# A nanobody against a Candidatus Accumulibacter protein

Our target is a putative pyridoxamine 5'-phosphate oxidase domain-containing protein from unclassified Candidatus Accumulibacter.

Target sequence: MDHASELVLDAAQIDFVCGGVSISAASCRADGLPSLMRAVGCRVAADRRTLNVLLAATPGAGVLDDVRQSGAVAVVFSQPSTHRTLQIKGRDARVVPPEAGDAELAARYRDAFVDELRPLGYPEHVIRTVLGWPADDLVVLQFTAHALFVQTPGPRAGEALAEGGVGGGAGSAGSGGAR

Starting nanobody, numbered sequentially like the target: QVQLVESGGGLVQAGGSLRLSCAASGNIFGELLMGWYRQTPGSQRELVATIYRGGTNFAGNTNYVDSVKGRFTISGDNAKNTVYLQMSSLKPEDTAVYYCNLLRLELLGPGAIDYWGQGTQVTVSS

The two are predicted to dock like this:
Amino acid sequence: MDHASELVLDAAQIDFVCGGVSISAASCRADGLPSLMRAVGCRVAADRRTLNVLLAATPGAGVLDDVRQSGAVAVVFSQPSTHRTLQIKGRDARVVPPEAGDAELAARYRDAFVDELRPLGYPEHVIRTVLGWPADDLVVLQFTAHALFVQTPGPRAGEALAEGGVGGGAGSAGSGGAR
Amino acid sequence: QVQLVESGGGLVQAGGSLRLSCAASGNIFGELLMGWYRQTPGSQRELVATIYRGGTNFAGNTNYVDSVKGRFTISGDNAKNTVYLQMSSLKPEDTAVYYCNLLRLELLGPGAIDYWGQGTQVTVSS
């Protein structure tokens, strides 16, 4: 019964991670400090557990190298307007080439992120500069969701916890423990 | 707790060149968007050029307003935490106060804070 513990994303989680949200991918080697890179989109496979996170390879080289060594990945999805946050971890991450349509997916992601940030007062050029990576530099971090952590901000949690960051200690909250 | 120090403005004849510099210090780790805006009296500040820094180095992602494309170049020196605006083929309509701006991208959300330099005057005489 090795499938009894398989993690799958529900429809709302899939809409969230594939939408116009901030995406940060992190990895580490066995004894090293974490590497971190902003991603430029995400797609979820039909099994609702395989994630494909799009990165630019050149600026992302540190994360890619760590993934190749360890297979470890943590991806934080955060909606800027609400600070709603979802962290998804994998142990089997690989660097794979983009599929046909991934350049268009990255373009749709940029448009969605612009729409998310516009009501917050961020001009469109901010987002297009940040996410303006060339299509021929795209790669994909592909992994199976191994653990999922939801952070729903309390009434005033964002004001104090903004200094601590979404991924700070929060990613280990689910690892605490009953034994 | 970010400081931006601008330099390089001045008076130049039309067709001439200037190089603006903006040195950043303080809490400037992580992802940044840095750039130049300009303002003439009675107008709003307008974008001139921006450059993205992902993590620890300037990755070359840039954006320009159409009126300066091909004449101005934004670049960064990661070791000096400095952004440059090389301005060439200057025209009288480029006369403005030029402001450096820095946005920390880890803090995107309601009430996000950007930082501004003091401004440097560029005057292009005909």

Every structure here is modelled and every binding outcome predicted, with nothing measured.

## Trial 1: A59L/L107V/G109A

Carrying A59L/L107V/G109A, the binder is predicted to bind worse than the starting design, our first template. In CDR3, V107 gains a backbone hydrogen bond to the target's Y122, and A109 keeps the one glycine made. In CDR2, residue 59 leaves the target's W133 for its P59. Losing the tryptophan may be the cost, but the three mutations are not separated.

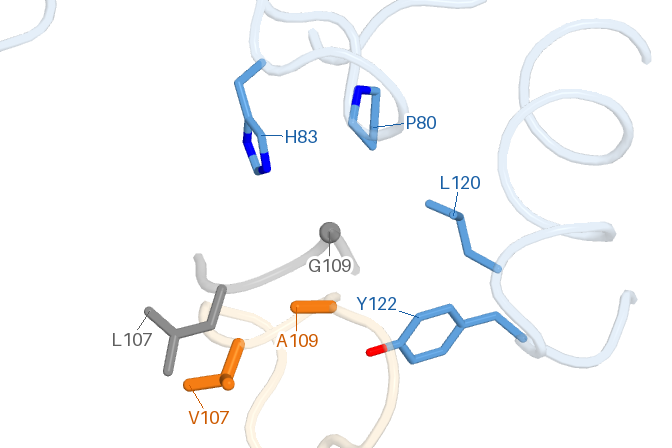
G109A and L107V near target P80, H83, L120 and Y122, with old side chains gray, new ones orange and target residues blue. Dashes in these pictures mark polar contacts in a single prediction; the text goes by what most predictions agree on, which may be fewer bonds.

## Trial 2: Y52L/L107R/L108I

Next is Y52L/L107R/L108I, and the prediction is much weaker binding. In the template, Y52 of CDR2 lies against the target's V130 and W133, and L108 against its Y122. Both hydrophobic contacts are altered while a charge arrives at 107. The variant cannot be placed reliably, so we cannot tell which matters.

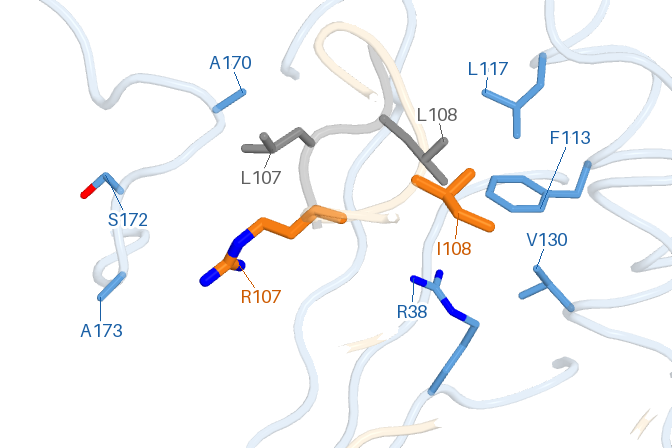
L108I and L107R with target R38, F113, L117 and V130.

## Trial 3: I51V/G109N/P110D

I51V/G109N/P110D sharply weakens predicted binding. Residue 51 hardly reaches the target either way. N109 trades a backbone hydrogen bond to the target's Y122 for contact with its H83, while D110 gives up proline's packing on target S81 and L120. The binder's A112 picks up a bond to Y122, apparently without making up the loss.

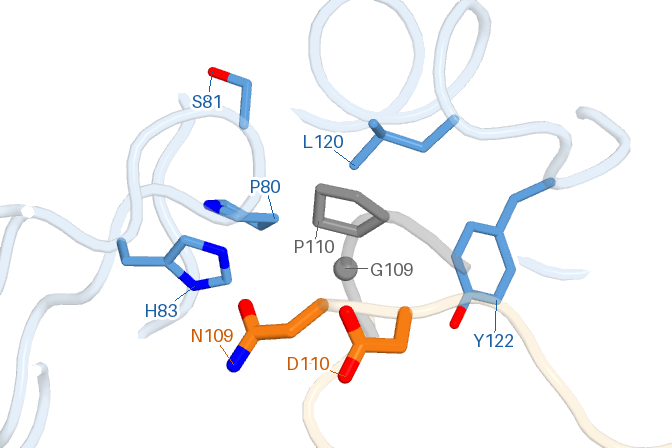
G109N and P110D with target P80, S81, H83, L120 and Y122.

## Trial 4: L108N

With L108N alone, the binder is expected to bind far worse than the template. Leucine rests on the target's Y122, whereas asparagine hydrogen-bonds to its S22. The pose moves, and the binder's L103 and G109 also lose Y122, while L105 loses target V130. A nonpolar side chain here seems to help seat the whole loop.

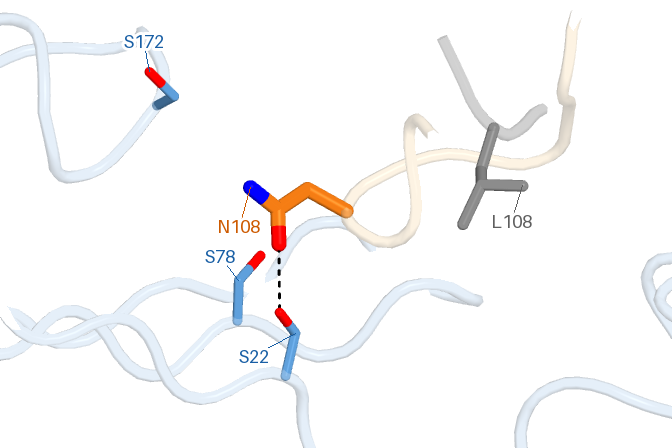
L108N with target S22 and S78, the old binder laid onto the new pose.

## Trial 5: L33F

For L33F, in CDR1, the forecast is a large drop in binding. Leucine fits against V126 and T129 on a target helix, and phenylalanine yields no dependable pose. Both are hydrophobic, so the rigid ring is probably too bulky.

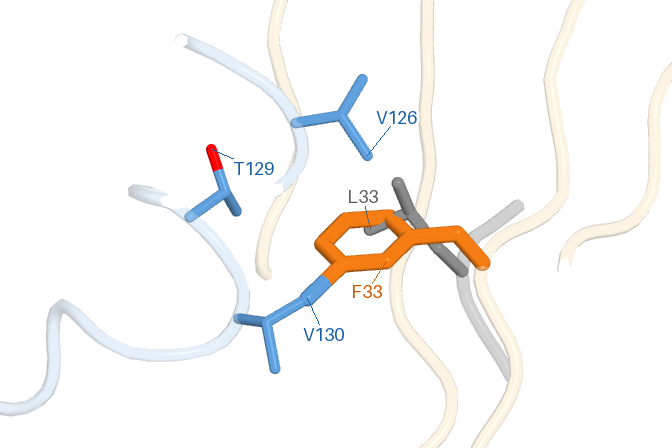
L33F with target V126, T129 and V130.

## Trial 6: L33V/T56E/P110N

L33V/T56E/P110N improves predicted binding and becomes the template. The smaller V33 keeps the target's V126 but releases T129. Residue 56 makes no lasting contact before or after, and N110 leaves target S81 and L120, only brushing H83.

As the pose shifts, the binder's N61 gains a hydrogen bond to the backbone of target V130, and L105 reaches Y122. E31's packing on target R38 and G109's bond to Y122 disappear. Valine may let the binder settle differently, though it is not tested alone.

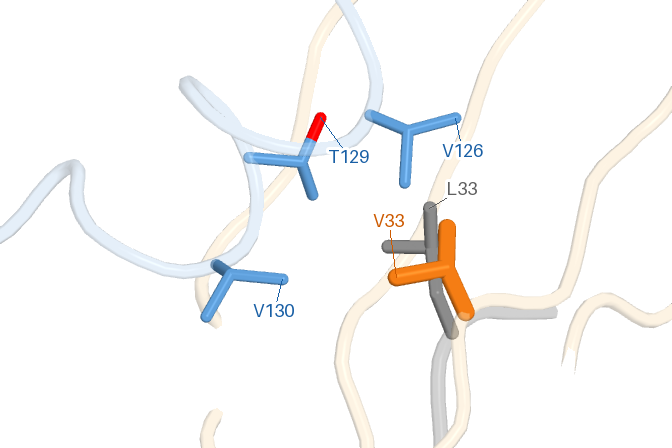
L33V with target V126, T129 and V130.

## Trial 7: V33W/A59I/G111M

Carrying V33W/A59I/G111M, the binder is modelled as much weaker than the template, with no trustworthy pose. All three side chains grow: 33 against the target's V126, 59 against its W133, and 111 beside its L120 and Y122. Given L33F, crowding by tryptophan is a reasonable suspicion.

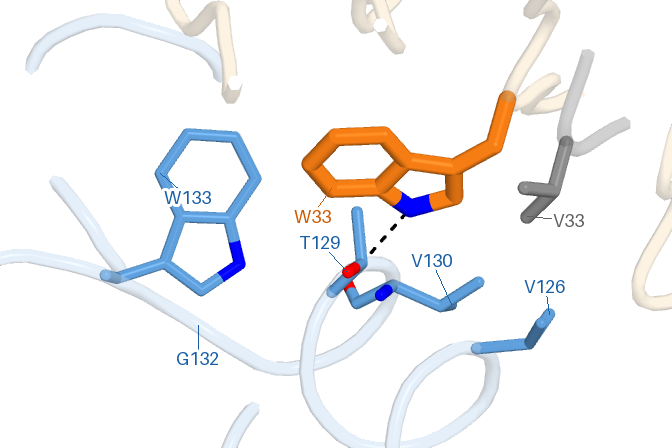
V33W with target V126, T129, V130 and W133.

## Trial 8: L107P

Now L107P, where the prediction is stronger binding, so we carry it forward. Leucine only grazes target S22, R38, S78 and P80, and proline only grazes Y122. The pose changes and the binder's A112 gains target G121. These contacts explain little, but proline restricts the backbone and may favor a useful CDR3 shape.

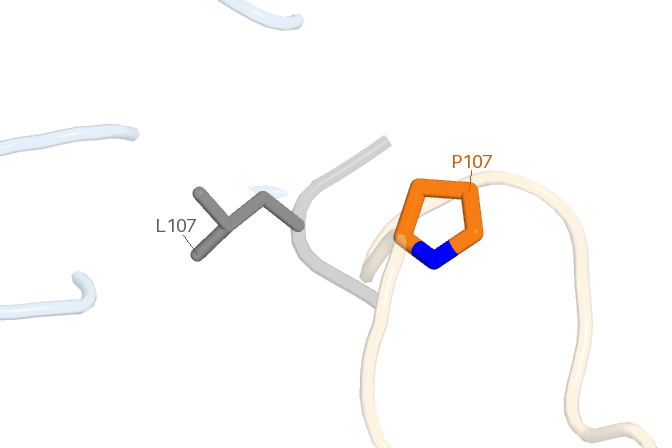
L107P, with the old binder laid onto the new pose.

## Trial 9: T50N/L105F/N110S/A112V

T50N/L105F/N110S/A112V strengthens predicted binding and gives us a new template. L105 touches the target's Y122 and V130. Phenylalanine keeps both and adds R38, F113, L117 and I127, apparently filling a largely hydrophobic pocket. N50 preserves threonine's hydrogen bond to target T129, and S110 has no stable contact. V112 stays on target G121 and Y122 but loses a backbone bond to L120.

In the adjusted pose, the binder's P107 gains target P80 and F113, and E106 makes a backbone hydrogen bond to Y122 as G111 loses one. L108 leaves target L117 and Y122. F105 is the likeliest contributor, although four mutations arrive together.

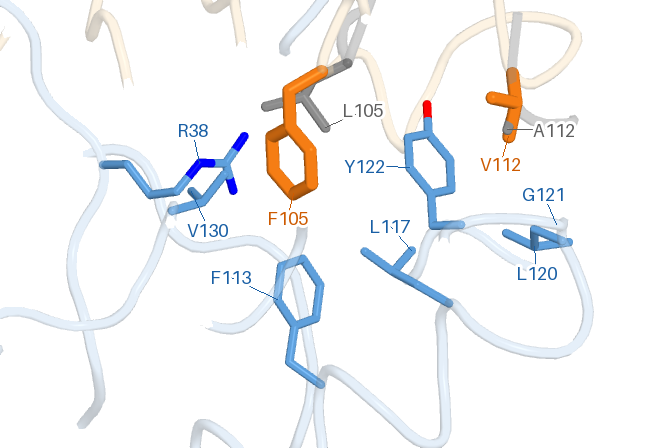
L105F and A112V with target R38, F113, L117, G121, Y122 and V130.

## Trial 10: R104E

With R104E, the binder is predicted to bind far worse than the template. This CDR3 arginine scarcely touches the target's Y122, and glutamate makes no persistent contact. Yet the pose moves: binder Y37, Y52 and L103 lose packing on target H125, T129 and Y122, respectively. Reversing the charge may disturb the loop indirectly.

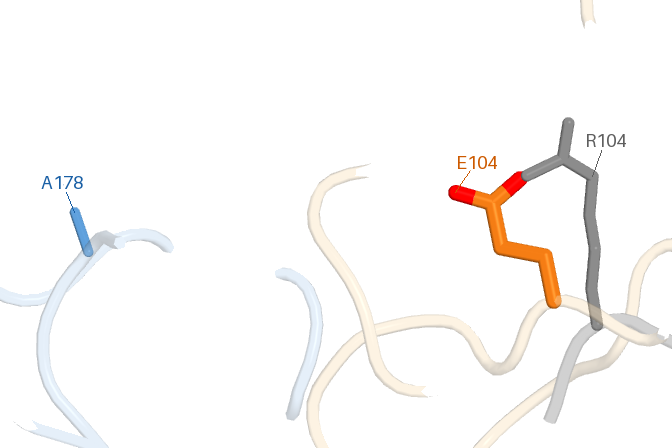
R104E with target A178.

## Trial 11: N50T/F105L/L108R/V112D

For N50T/F105L/L108R/V112D, the computed result is much reduced binding. T50 still bonds to the target's T129. L105 gains a backbone bond to Y122, but its packing shrinks to Y122 and V130, and the binder's P107 loses target F113 and L117. The charged R108 and D112 abandon their predecessors' contacts, target S78 and P80 for one, G121 and Y122 for the other. Together, the losses suggest that CDR3 depends on nonpolar packing.

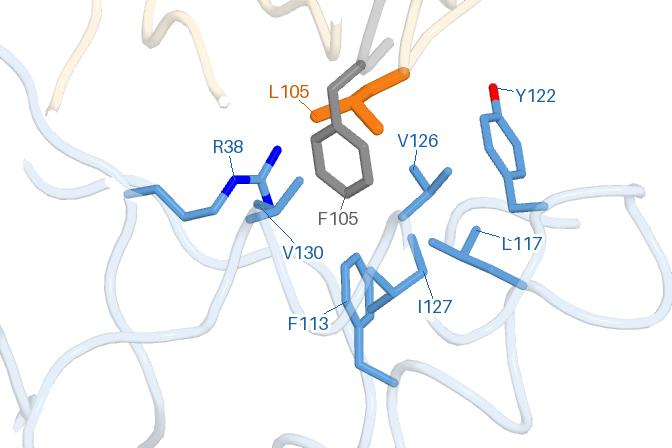
F105L with target R38, F113, L117, Y122, I127 and V130.

## Trial 12: F29W/Y52W/G111R

F29W/Y52W/G111R greatly weakens expected binding, leaving no reliable pose. In the template, F29 of CDR1 has no regular target contact, Y52 rests on the target's T129 and V130, and G111 skims its Y122. Added bulk could interfere, but we cannot say where.

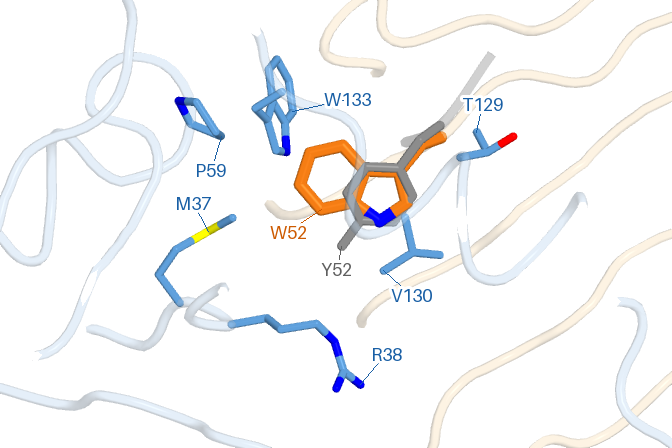
Y52W with target M37, T129, V130 and W133.

## Trial 13: G30R/P107S/G111L

Carrying G30R/P107S/G111L, the binder falls far below the template in predicted binding. R30, replacing a glycine with no steady contact, merely brushes the target's L36, and L111 still only skims its Y122. Serine gives up proline's packing on target P80, F113 and L117. The pose shifts, and the binder's L103 and E106 lose Y122. Proline plausibly supplies both shape and nonpolar surface.

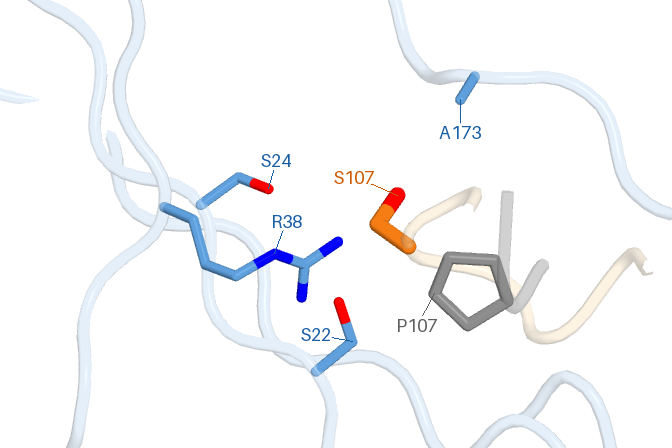
P107S with target S22, S24 and R38, the old binder laid onto the new pose.

## Trial 14: N50G/Y52W/E106D

We turn to N50G/Y52W/E106D, and the model calls for much weaker binding. D106 keeps the backbone bond to the target's Y122, and W52 actually extends its packing to target M37 and W133. Glycine, however, removes the hydrogen bond from 50 to target T129. That loss may outweigh the added surface, or tryptophan may itself fit poorly.

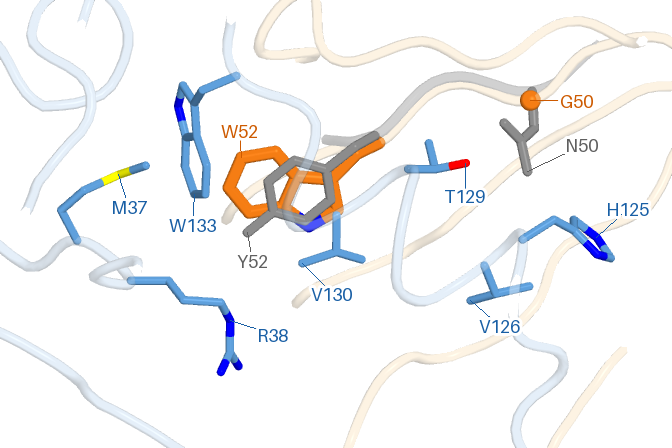
Y52W and N50G with target M37, T129, V130 and W133.

## Trial 15: F29Y/E31M/Y52I/L108F

F29Y/E31M/Y52I/L108F severely reduces predicted binding, and no pose is convincing. Residue 29 has no steady contact to lose, but methionine cannot replace E31's salt bridge to the target's R38. Isoleucine removes the ring lying on target T129 and V130, while phenylalanine enlarges the side chain on target S78 and P80. Any of these could contribute.

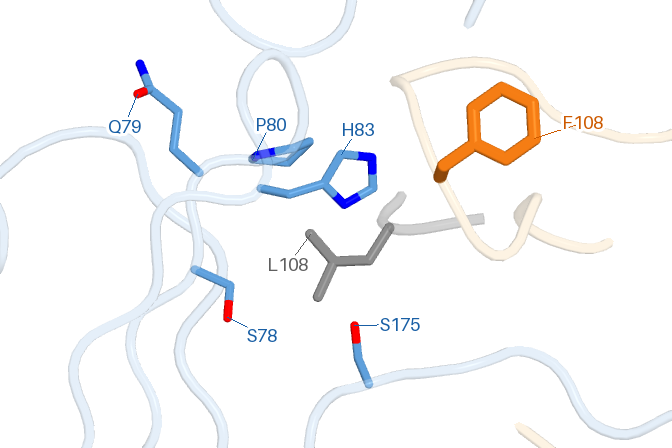
L108F with target S78, Q79, P80 and H83, the variant laid onto the earlier pose.

## Trial 16: E31W/I51V/G111S/V112I

With E31W/I51V/G111S/V112I, the binder is expected to bind far worse than the template, again without a reliable pose. Residues 51 and 111 have only glancing contacts beforehand, and isoleucine adds modest bulk against the target's G121 and Y122. Losing the charge that pairs with target R38 is the clearest chemical change, though its effect is not isolated.

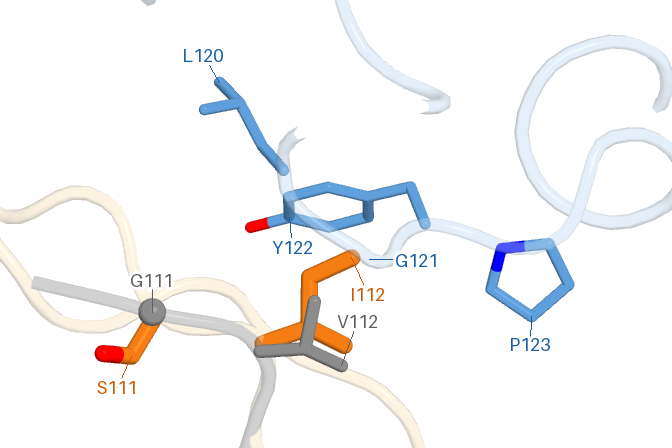
V112I and G111S with target L120, G121, Y122 and P123, the variant laid onto the earlier pose.

## Trial 17: V33F

For V33F, the prediction is a steep loss of binding. Valine sits against the target's V126, while phenylalanine leaves the binder without a credible pose. The same ring has now hurt in two templates, which points to limited room.

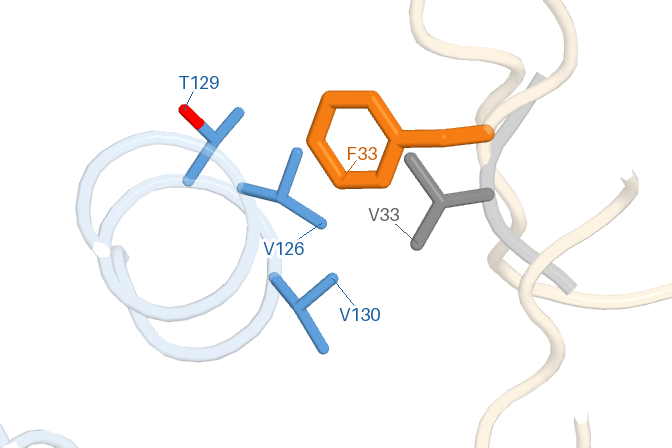
V33F with target V126, T129 and V130.

## What this target wants

The best design comes from trial 9 and carries L33V/T50N/T56E/L105F/L107P/N110S/A112V. It is predicted to bind far better than the start, with a confidently modelled interface.

Final sequence: QVQLVESGGGLVQAGGSLRLSCAASGNIFGELVMGWYRQTPGSQRELVANIYRGGENFAGNTNYVDSVKGRFTISGDNAKNTVYLQMSSLKPEDTAVYYCNLLRFEPLGSGVIDYWGQGTQVTVSS

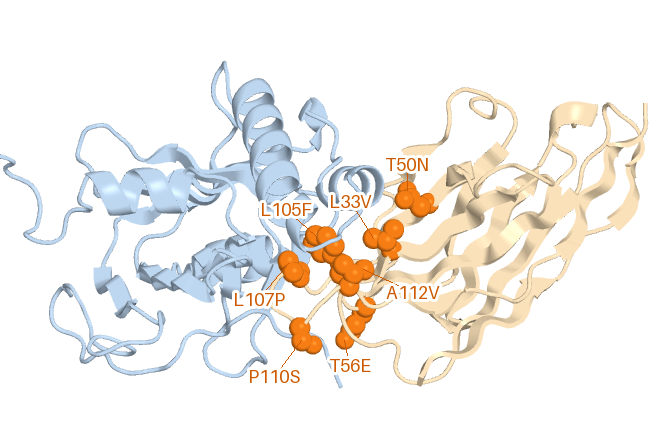
The final complex, with the target pale blue, the binder pale orange and side chains that differ from the start as orange spheres.

The predictions favor a largely nonpolar CDR3 around the target's Y122. The binder's F105 reaches the patch formed by target F113, L117, I127 and V130, with P107 beside it. L103 and V112 flank Y122, the backbone of E106 bonds to it, and L108 covers target S78 and P80.

Along the target helix carrying H125 to V130, they favor a compact aliphatic residue at binder position 33, a hydrogen-bonding asparagine or threonine at 50, and tyrosine at 52. The framework contributes through Y37 and L47 on target H125, and N61 on the backbone of T129 and V130. An acidic residue at 31 pairs with target R38.

The clearest things to avoid, each predicted from a single mutation, are phenylalanine at 33, asparagine at 108 and glutamate at 104. Replacing E31, Y52, F105, P107 or G111 also looks unfavorable, though that evidence comes only from combined mutations.